The target is the sigma-70 region 2 domain of a protein from Thermomonosporaceae, and the sequence used may be one domain of a longer chain. In bacterial sigma factors, this region helps RNA polymerase recognize and open promoter DNA. The binder is a 94-residue minibinder. All structures here are computed models, and whether an edit helped, hurt or did nothing to binding was likewise judged by computation, not measured.

Target sequence: MTLEPPPDRELWIRARDGDERAFGELFDRHSRTIYNYCFRRTADWSAAEDLTSVVFMETWRRRAKVRLSTDSLLPWLYGVAANVLNNHRRSLRAASWFGWDVAEVEPVTVRVCEDV

Starting binder sequence: SRKKVLERYQEIESAFEKVFDTGDTSDIDRLRNLVKSIEDVSDDFQNDEIKDLNSFLRMALRPMRNFSVKSRRTRRIIYRIIRRTIRIIFRLLR

Structure prediction before any mutation:
Amino acid sequence: MTLEPPPDRELWIRARDGDERAFGELFDRHSRTIYNYCFRRTADWSAAEDLTSVVFMETWRRRAKVRLSTDSLLPWLYGVAANVLNNHRRSLRAASWFGWDVAEVEPVTVRVCEDV
Amino acid sequence: SRKKVLERYQEIESAFEKVFDTGDTSDIDRLRNLVKSIEDVSDDFQNDEIKDLNSFLRMALRPMRNFSVKSRRTRRIIYRIIRRTIRIIFRLLR
């Protein structure tokens, strides 16, 4: 009871306010799940690691625009992952995909649903 | 100066590669101080995007408190986060 971890929603509220530790906890909770999702869709462990890193970068960058309707960040993360995977499939190869950065690409205006 | 700032980010990337390769967390506080010093010393960081990227870099470094107990895959994802963040900063500072 006294050691129950806070729900994602509580951590997310803090992360939106710039609490770096709260976002790090969300990363620890979900990075493996997002990796497995990306790996299942690419069958490439190196690409899945890169895509997972992009998912969390995009989630941090856009944190101010997101309100969670549930106690979990995971539905939002899956939405970001789907968009990142779509961009990956459009590139000619995984190496060229690593050139996808804020400065080189118009910020992927991810029209990810703010709620699920 | 801009050149000195870029050298600091290169220093951060190199120091993190050492931590990733060895698992030695003694350099993590040094890495955090290097990132903070960039924010403190350069008017070139007036760009809100670079300030936000530095904050994200600090966020990525915090999970490394228990770096040695994290799986190799998790450590590699953290490394990719740090390297990608630094690459974006380099591009914005050019």

The site lies almost entirely on target helices. It has a greasy part, formed by target F23, F27, V54, F56, M57 and W60, and an acidic part that includes target E20, D28, E49 and D50. The starting binder met it with two helices. On helix 3, binder F56 and M59 packed on hydrophobic target residues while R58 and R62 paired with target E20. On helix 4, binder I77, I78 and I81 lay against target F27, and R73, R76 and R80 faced target E49, with R80 also reaching D50. This design was the first reference; each trial edited the reference of its moment.

Trial 1 combined F56→L/I81→S/R91→H. The triple edit ranked worse, so the reference stayed. Binder F56 had packed on target F56, M57 and W60; L56 kept only the last two. On helix 4, I81 had packed on target F27 and S53, whereas S81 made only slight contact with S53 and M57. H91 lost a faint contact with target A103. A small polar serine probably suits greasy F27 poorly, but the trial cannot separate the three edits.

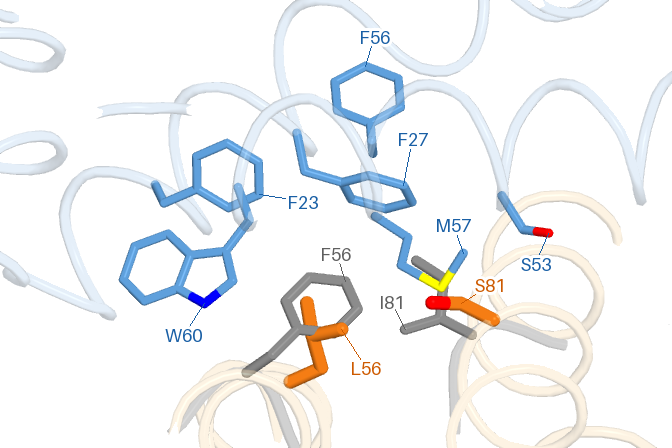
Binder edits F56→L and I81→S near target F27, F56, M57 and W60, with the old side chains gray, the new ones orange and the target's residues blue. Each close-up shows one of several predicted models, with close polar atoms joined by dashes; the text counts only contacts that most of the models share.

Trial 2 made one edit on helix 4, R80→K. Predicted affinity was about the same, and the reference was kept. R80 had hydrogen-bonded to target S46 and formed salt bridges with target E49 and D50. K80 held all of these and added a hydrogen bond to the backbone of S46. Lysine carries the same positive charge, which is probably what this acidic spot asks for.

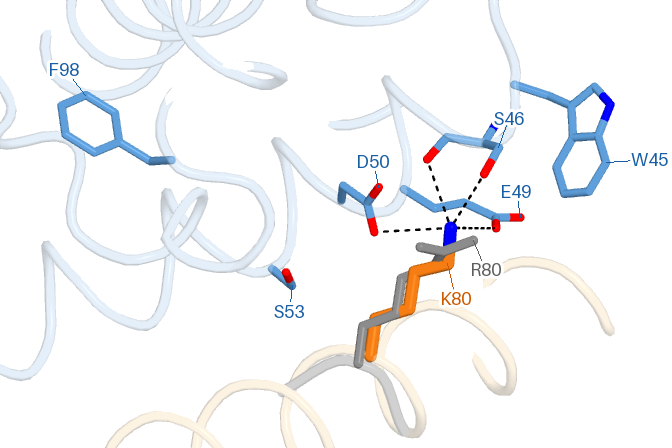
Binder edit R80→K beside target S46, E49 and D50.

Trial 3 combined R58→K/R62→S/I81→M. The edited design was predicted to bind better and became the new reference. Both arginines on helix 3 had formed salt bridges with target E20; K58 only grazed that residue, while S62 packed on it and hydrogen-bonded to its backbone. M81 kept the contacts of I81 with target F27 and S53. Nearby, binder S55 gained a hydrogen bond to target W60, and M59 reached G18. The salt bridges to E20 were apparently dispensable, though which edit brought the gain is unknown.

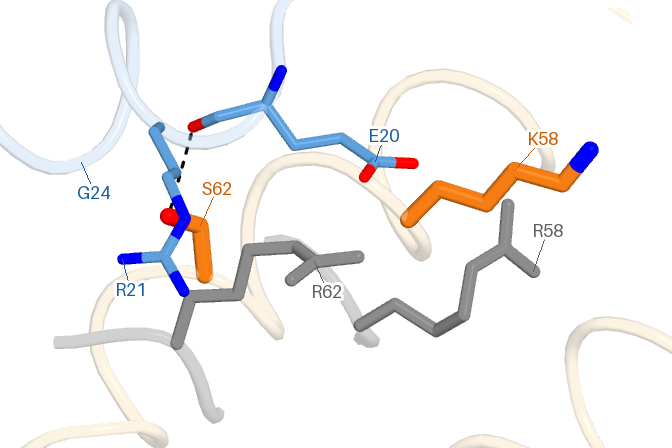
Binder edits R58→K and R62→S around target E20, R21 and G24.

Trial 4 combined S62→N/R65→P/R76→W. It was predicted to destabilize the complex severely, and the edits were dropped. N62 lost the hydrogen bond to the backbone of target E20. R65, which had sat near the like charge of target R21, gave way to a proline without steady contact. W76 still packed on target E49 but lost the salt bridge to it and the contact with W45. Proline generally fits poorly within a helix, so P65 may have contributed, but the damage cannot be assigned to one edit.

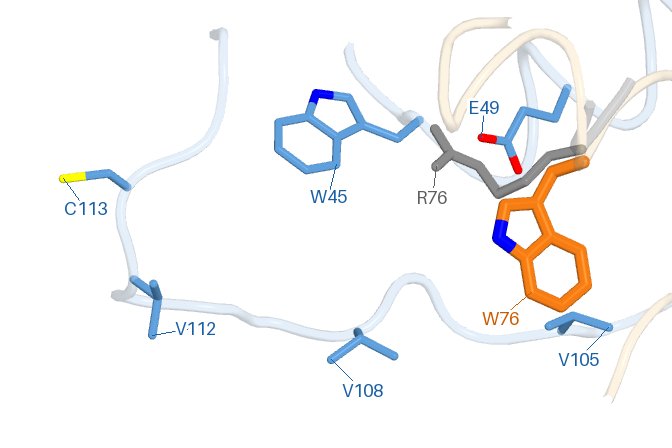
Binder edit R76→W near target W45 and E49.

Trial 5 combined M59→Q/I78→K/R84→D. This version ranked far worse, leaving the reference in place. M59 had packed on target G18, E20, F23 and W60; Q59 kept only E20 and W60. K78 still packed on target F27, as I78 had. R84 had packed on target V54 and M57, but D84 lay near target D50, and the whole binder shifted. Two negative charges facing each other probably hurt, although the other edits may have too.

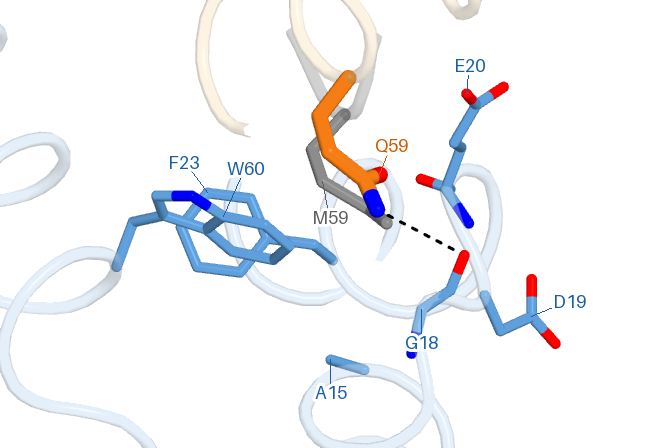
Binder edit M59→Q among target G18, E20, F23 and W60.

Trial 6 combined K58→I/R65→K/R76→L. Predicted binding was essentially unchanged, and the edits were not carried forward. I58 packed on target E20, which K58 had only grazed. K65 kept the like charge near target R21. L76 packed on target E49 but gave up the salt bridge and the contact with W45. Elsewhere, binder K36 gained a salt bridge with target E20, which may have offset the lost charge pair.

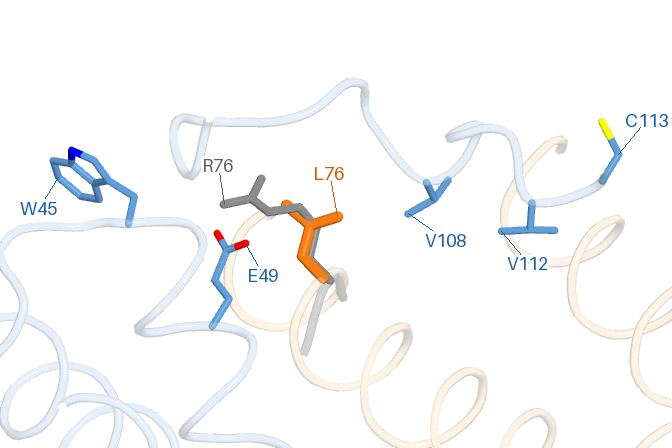
Binder edit R76→L near target W45 and E49.

Trial 7 returned to R80→K, now alone on the newer reference. Again the design ranked about level, and R80 was retained. K80 kept the hydrogen bond to target S46, added one to that residue's backbone and held the salt bridge with E49. It still packed on D50 but lost the salt bridge there. As before, the shared positive charge is the likely reason the swap was tolerated.

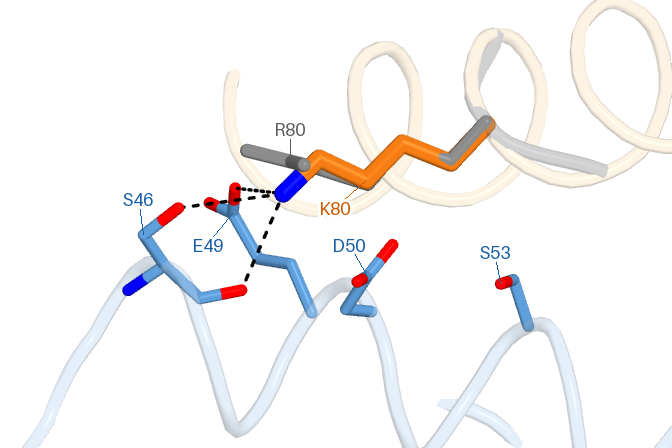
Binder edit R80→K beside target S46, E49 and D50, with the old binder laid onto the new pose.

Trial 8 combined F56→I/M59→L/R80→Q. The complex was predicted to bind more weakly, so the reference stood. Binder F56 had packed on target F23, F56, M57 and W60, but I56 touched M57 and R61 instead. L59 kept E20, F23 and W60 while losing G18. Q80 packed only on target D50, without the salt bridges or the hydrogen bond to S46, and the pose shifted. Losing the aromatic ring at 56 is one plausible cause; losing the charge at 80 is another.

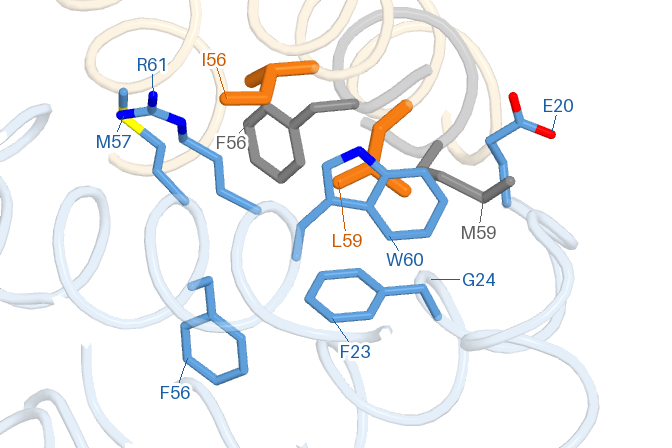
Binder edits F56→I and M59→L around target F23, F56, M57 and W60.

Trial 9 combined F56→G/R80→I/M81→L. Predicted affinity was far lower, and none of the edits was kept. G56 barely met target M57 and W60. I80 still packed on target E49 and D50, and also on S53, but had no charge to pair with the acids. L81 moved from target F27 and S53 to M57 as the pose shifted. Glycine has no side chain to fill the greasy pocket, a likely but unisolated part of the loss.

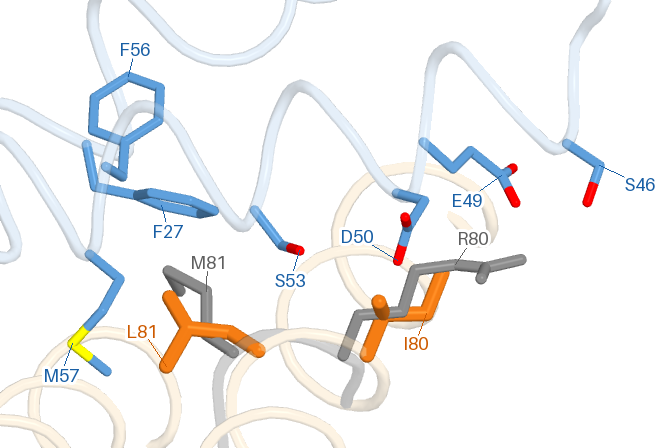
Binder edits R80→I and M81→L near target F27, E49, D50 and M57.

Trial 10 combined R72→D/T74→I/I88→A, all on helix 4. It ranked about the same, so the reference was unchanged. Neither R72 nor D72 had a steady target contact. I74 packed on target F27 just as T74 had, and A88 gave up only a faint contact with M57. With so little of the interface altered, a flat result is unsurprising.

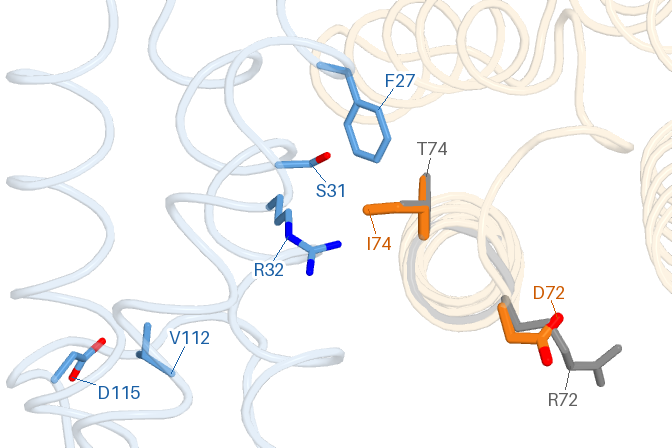
Binder edits R72→D and T74→I near target F27, S31 and R32.

Trial 11 combined F56→Y/R65→S/R73→K. The trio was predicted to bind far more weakly, and the reference held. Y56 kept its packing on target M57 and W60 and gained a hydrogen bond to the backbone of S53, but lost target F23 and F56. S65 made no steady contact. R73 had hydrogen-bonded to target Y35 and paired with E49; K73 only packed on Y35. The pose also shifted. Tyrosine's polar hydroxyl may be unwelcome in a greasy pocket, but that was not tested alone.

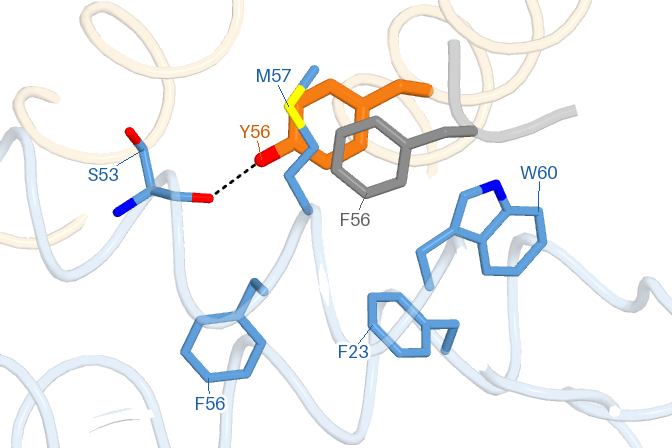
Binder edit F56→Y among target F23, S53, F56, M57 and W60.

Trial 12 combined F56→L/R65→K/I77→L. This design ranked worse and was set aside. L56 again packed on target M57 and W60 but not on F23 or F56. K65 preserved the like charge near target R21. I77 had packed on target F27, E49, T52 and S53; L77 lost S53. The pose shifted, and binder P63 lost its contacts with G24 and F27. The missing aromatic ring at 56 may again have mattered, alongside the change at 77.

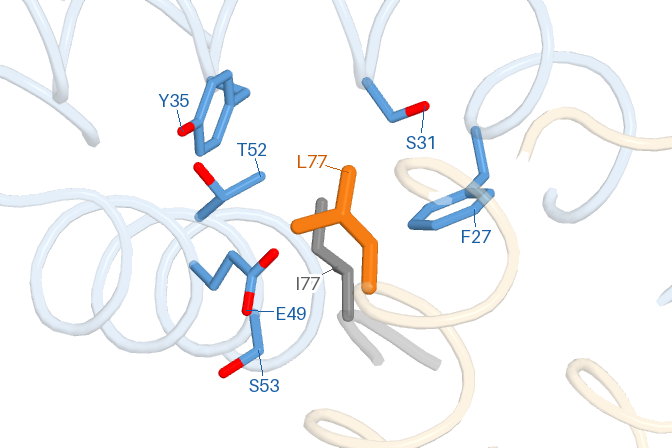
Binder edit I77→L near target F27, E49, T52 and S53.

Trial 13 changed one helix 3 residue, P63→M. It was predicted to stabilize the complex and became the new reference. P63 had packed on target G24 and F27; M63 kept both and added F23. This came despite the loss of a salt bridge between binder D52 and target R63, and of packing by S55 on W60 and by M59 on G18. Methionine's longer hydrophobic side chain probably covers the two phenylalanines better.

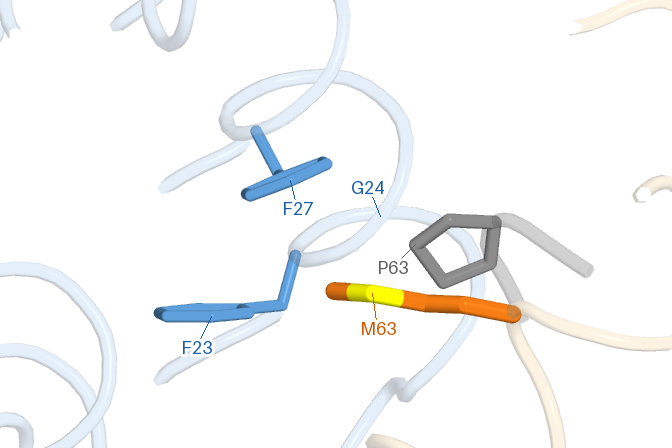
Binder edit P63→M against target F23, G24 and F27.

Trial 14 combined N66→K/I78→A/R80→K. Predicted affinity was lower, and the reference remained. K66 came near target E25 and D28 without firm contact. A78 only grazed target F27, on which I78 had packed. K80 kept its salt bridges with target E49 and D50 and hydrogen-bonded to the backbone of S46. The pose shifted. Since R80→K had been neutral alone, the shortened side chain at 78 is a likelier source of the loss, though N66→K is not excluded.

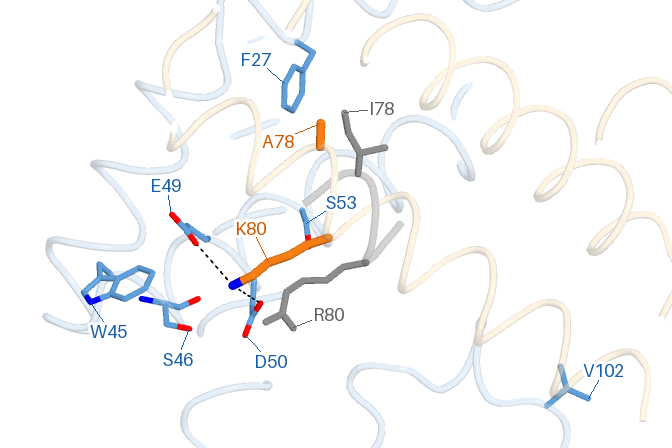
Binder edits I78→A and R80→K near target F27, S46, E49 and D50.

Trial 15 made the single edit E49→V, at the binder's own residue 49. The ranking was about the same, and E49 was kept. Neither side chain had a steady target contact, which fits the lack of effect.

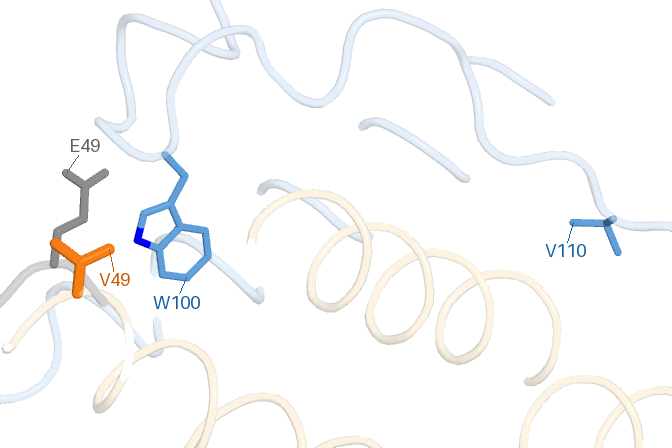
Binder edit E49→V, with target W100 and V110 drawn.

Trial 16 made the single edit M81→T on helix 4. The edited binder was predicted to bind far worse, so M81 stayed. M81 had packed on target F27 and S53; T81 only grazed S53, and the pose shifted. Threonine is shorter and more polar, so it probably leaves F27 poorly covered.

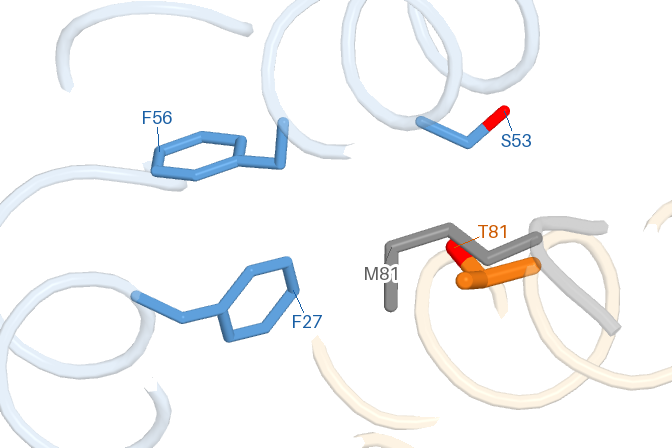
Binder edit M81→T near target F27, S53 and F56.

Trial 17 made the single edit R73→L. Predicted binding was about equal, and the reference was not replaced. R73 had hydrogen-bonded to target Y35 and formed a salt bridge with E49. L73 lost both but packed on R32, Y35 and E49. Hydrophobic packing apparently made up for the lost polar contacts.

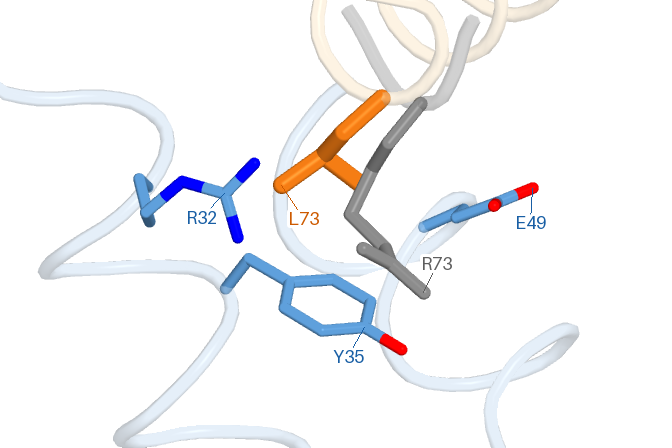
Binder edit R73→L beside target R32, Y35 and E49.

The best design overall was therefore the one from trial 13, carrying R58→K, R62→S, P63→M and I81→M. It ranked far better than the starting binder, and its modelled interface is confident.

Final binder sequence: SRKKVLERYQEIESAFEKVFDTGDTSDIDRLRNLVKSIEDVSDDFQNDEIKDLNSFLKMALSMMRNFSVKSRRTRRIIYRMIRRTIRIIFRLLR

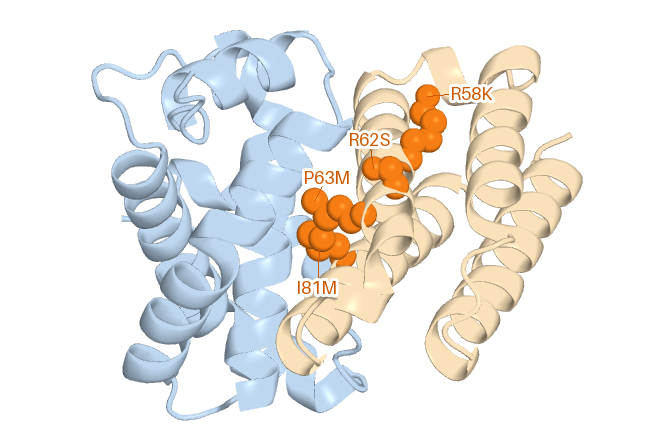
The whole final complex, with the target in pale blue, the binder in pale orange and the side chains that differ from the start as orange spheres.

The predictions favor a binder that covers the target's greasy helical surface first and then answers its acids. Binder positions 63 and 81 carry the clearest lessons. Methionine at 63 beat proline on its own, reaching target F23 and F27. At 81 a sizeable hydrophobic residue is favored: threonine alone was far worse, and serine and leucine appeared only in losing combinations. Phenylalanine looks best at 56, where leucine, isoleucine, glycine and tyrosine all came with losses, though never alone. Keeping methionine at 59 and isoleucine at 77 and 78 is also the safer choice, on similarly mixed evidence.

Near target E49 and D50, position 80 wants a positive charge. Lysine matched arginine there, while glutamine and isoleucine occurred only in losing combinations. Charge is less essential elsewhere: leucine at 73 was neutral alone, leucine at 76 was neutral within a trio, and the best design gave up the original salt bridges to target E20. The things to avoid are small or polar residues against target F27, an acid at 84 near target D50 and, more tentatively, proline at 65. Binder position 49, which has no steady contact, appears free to vary.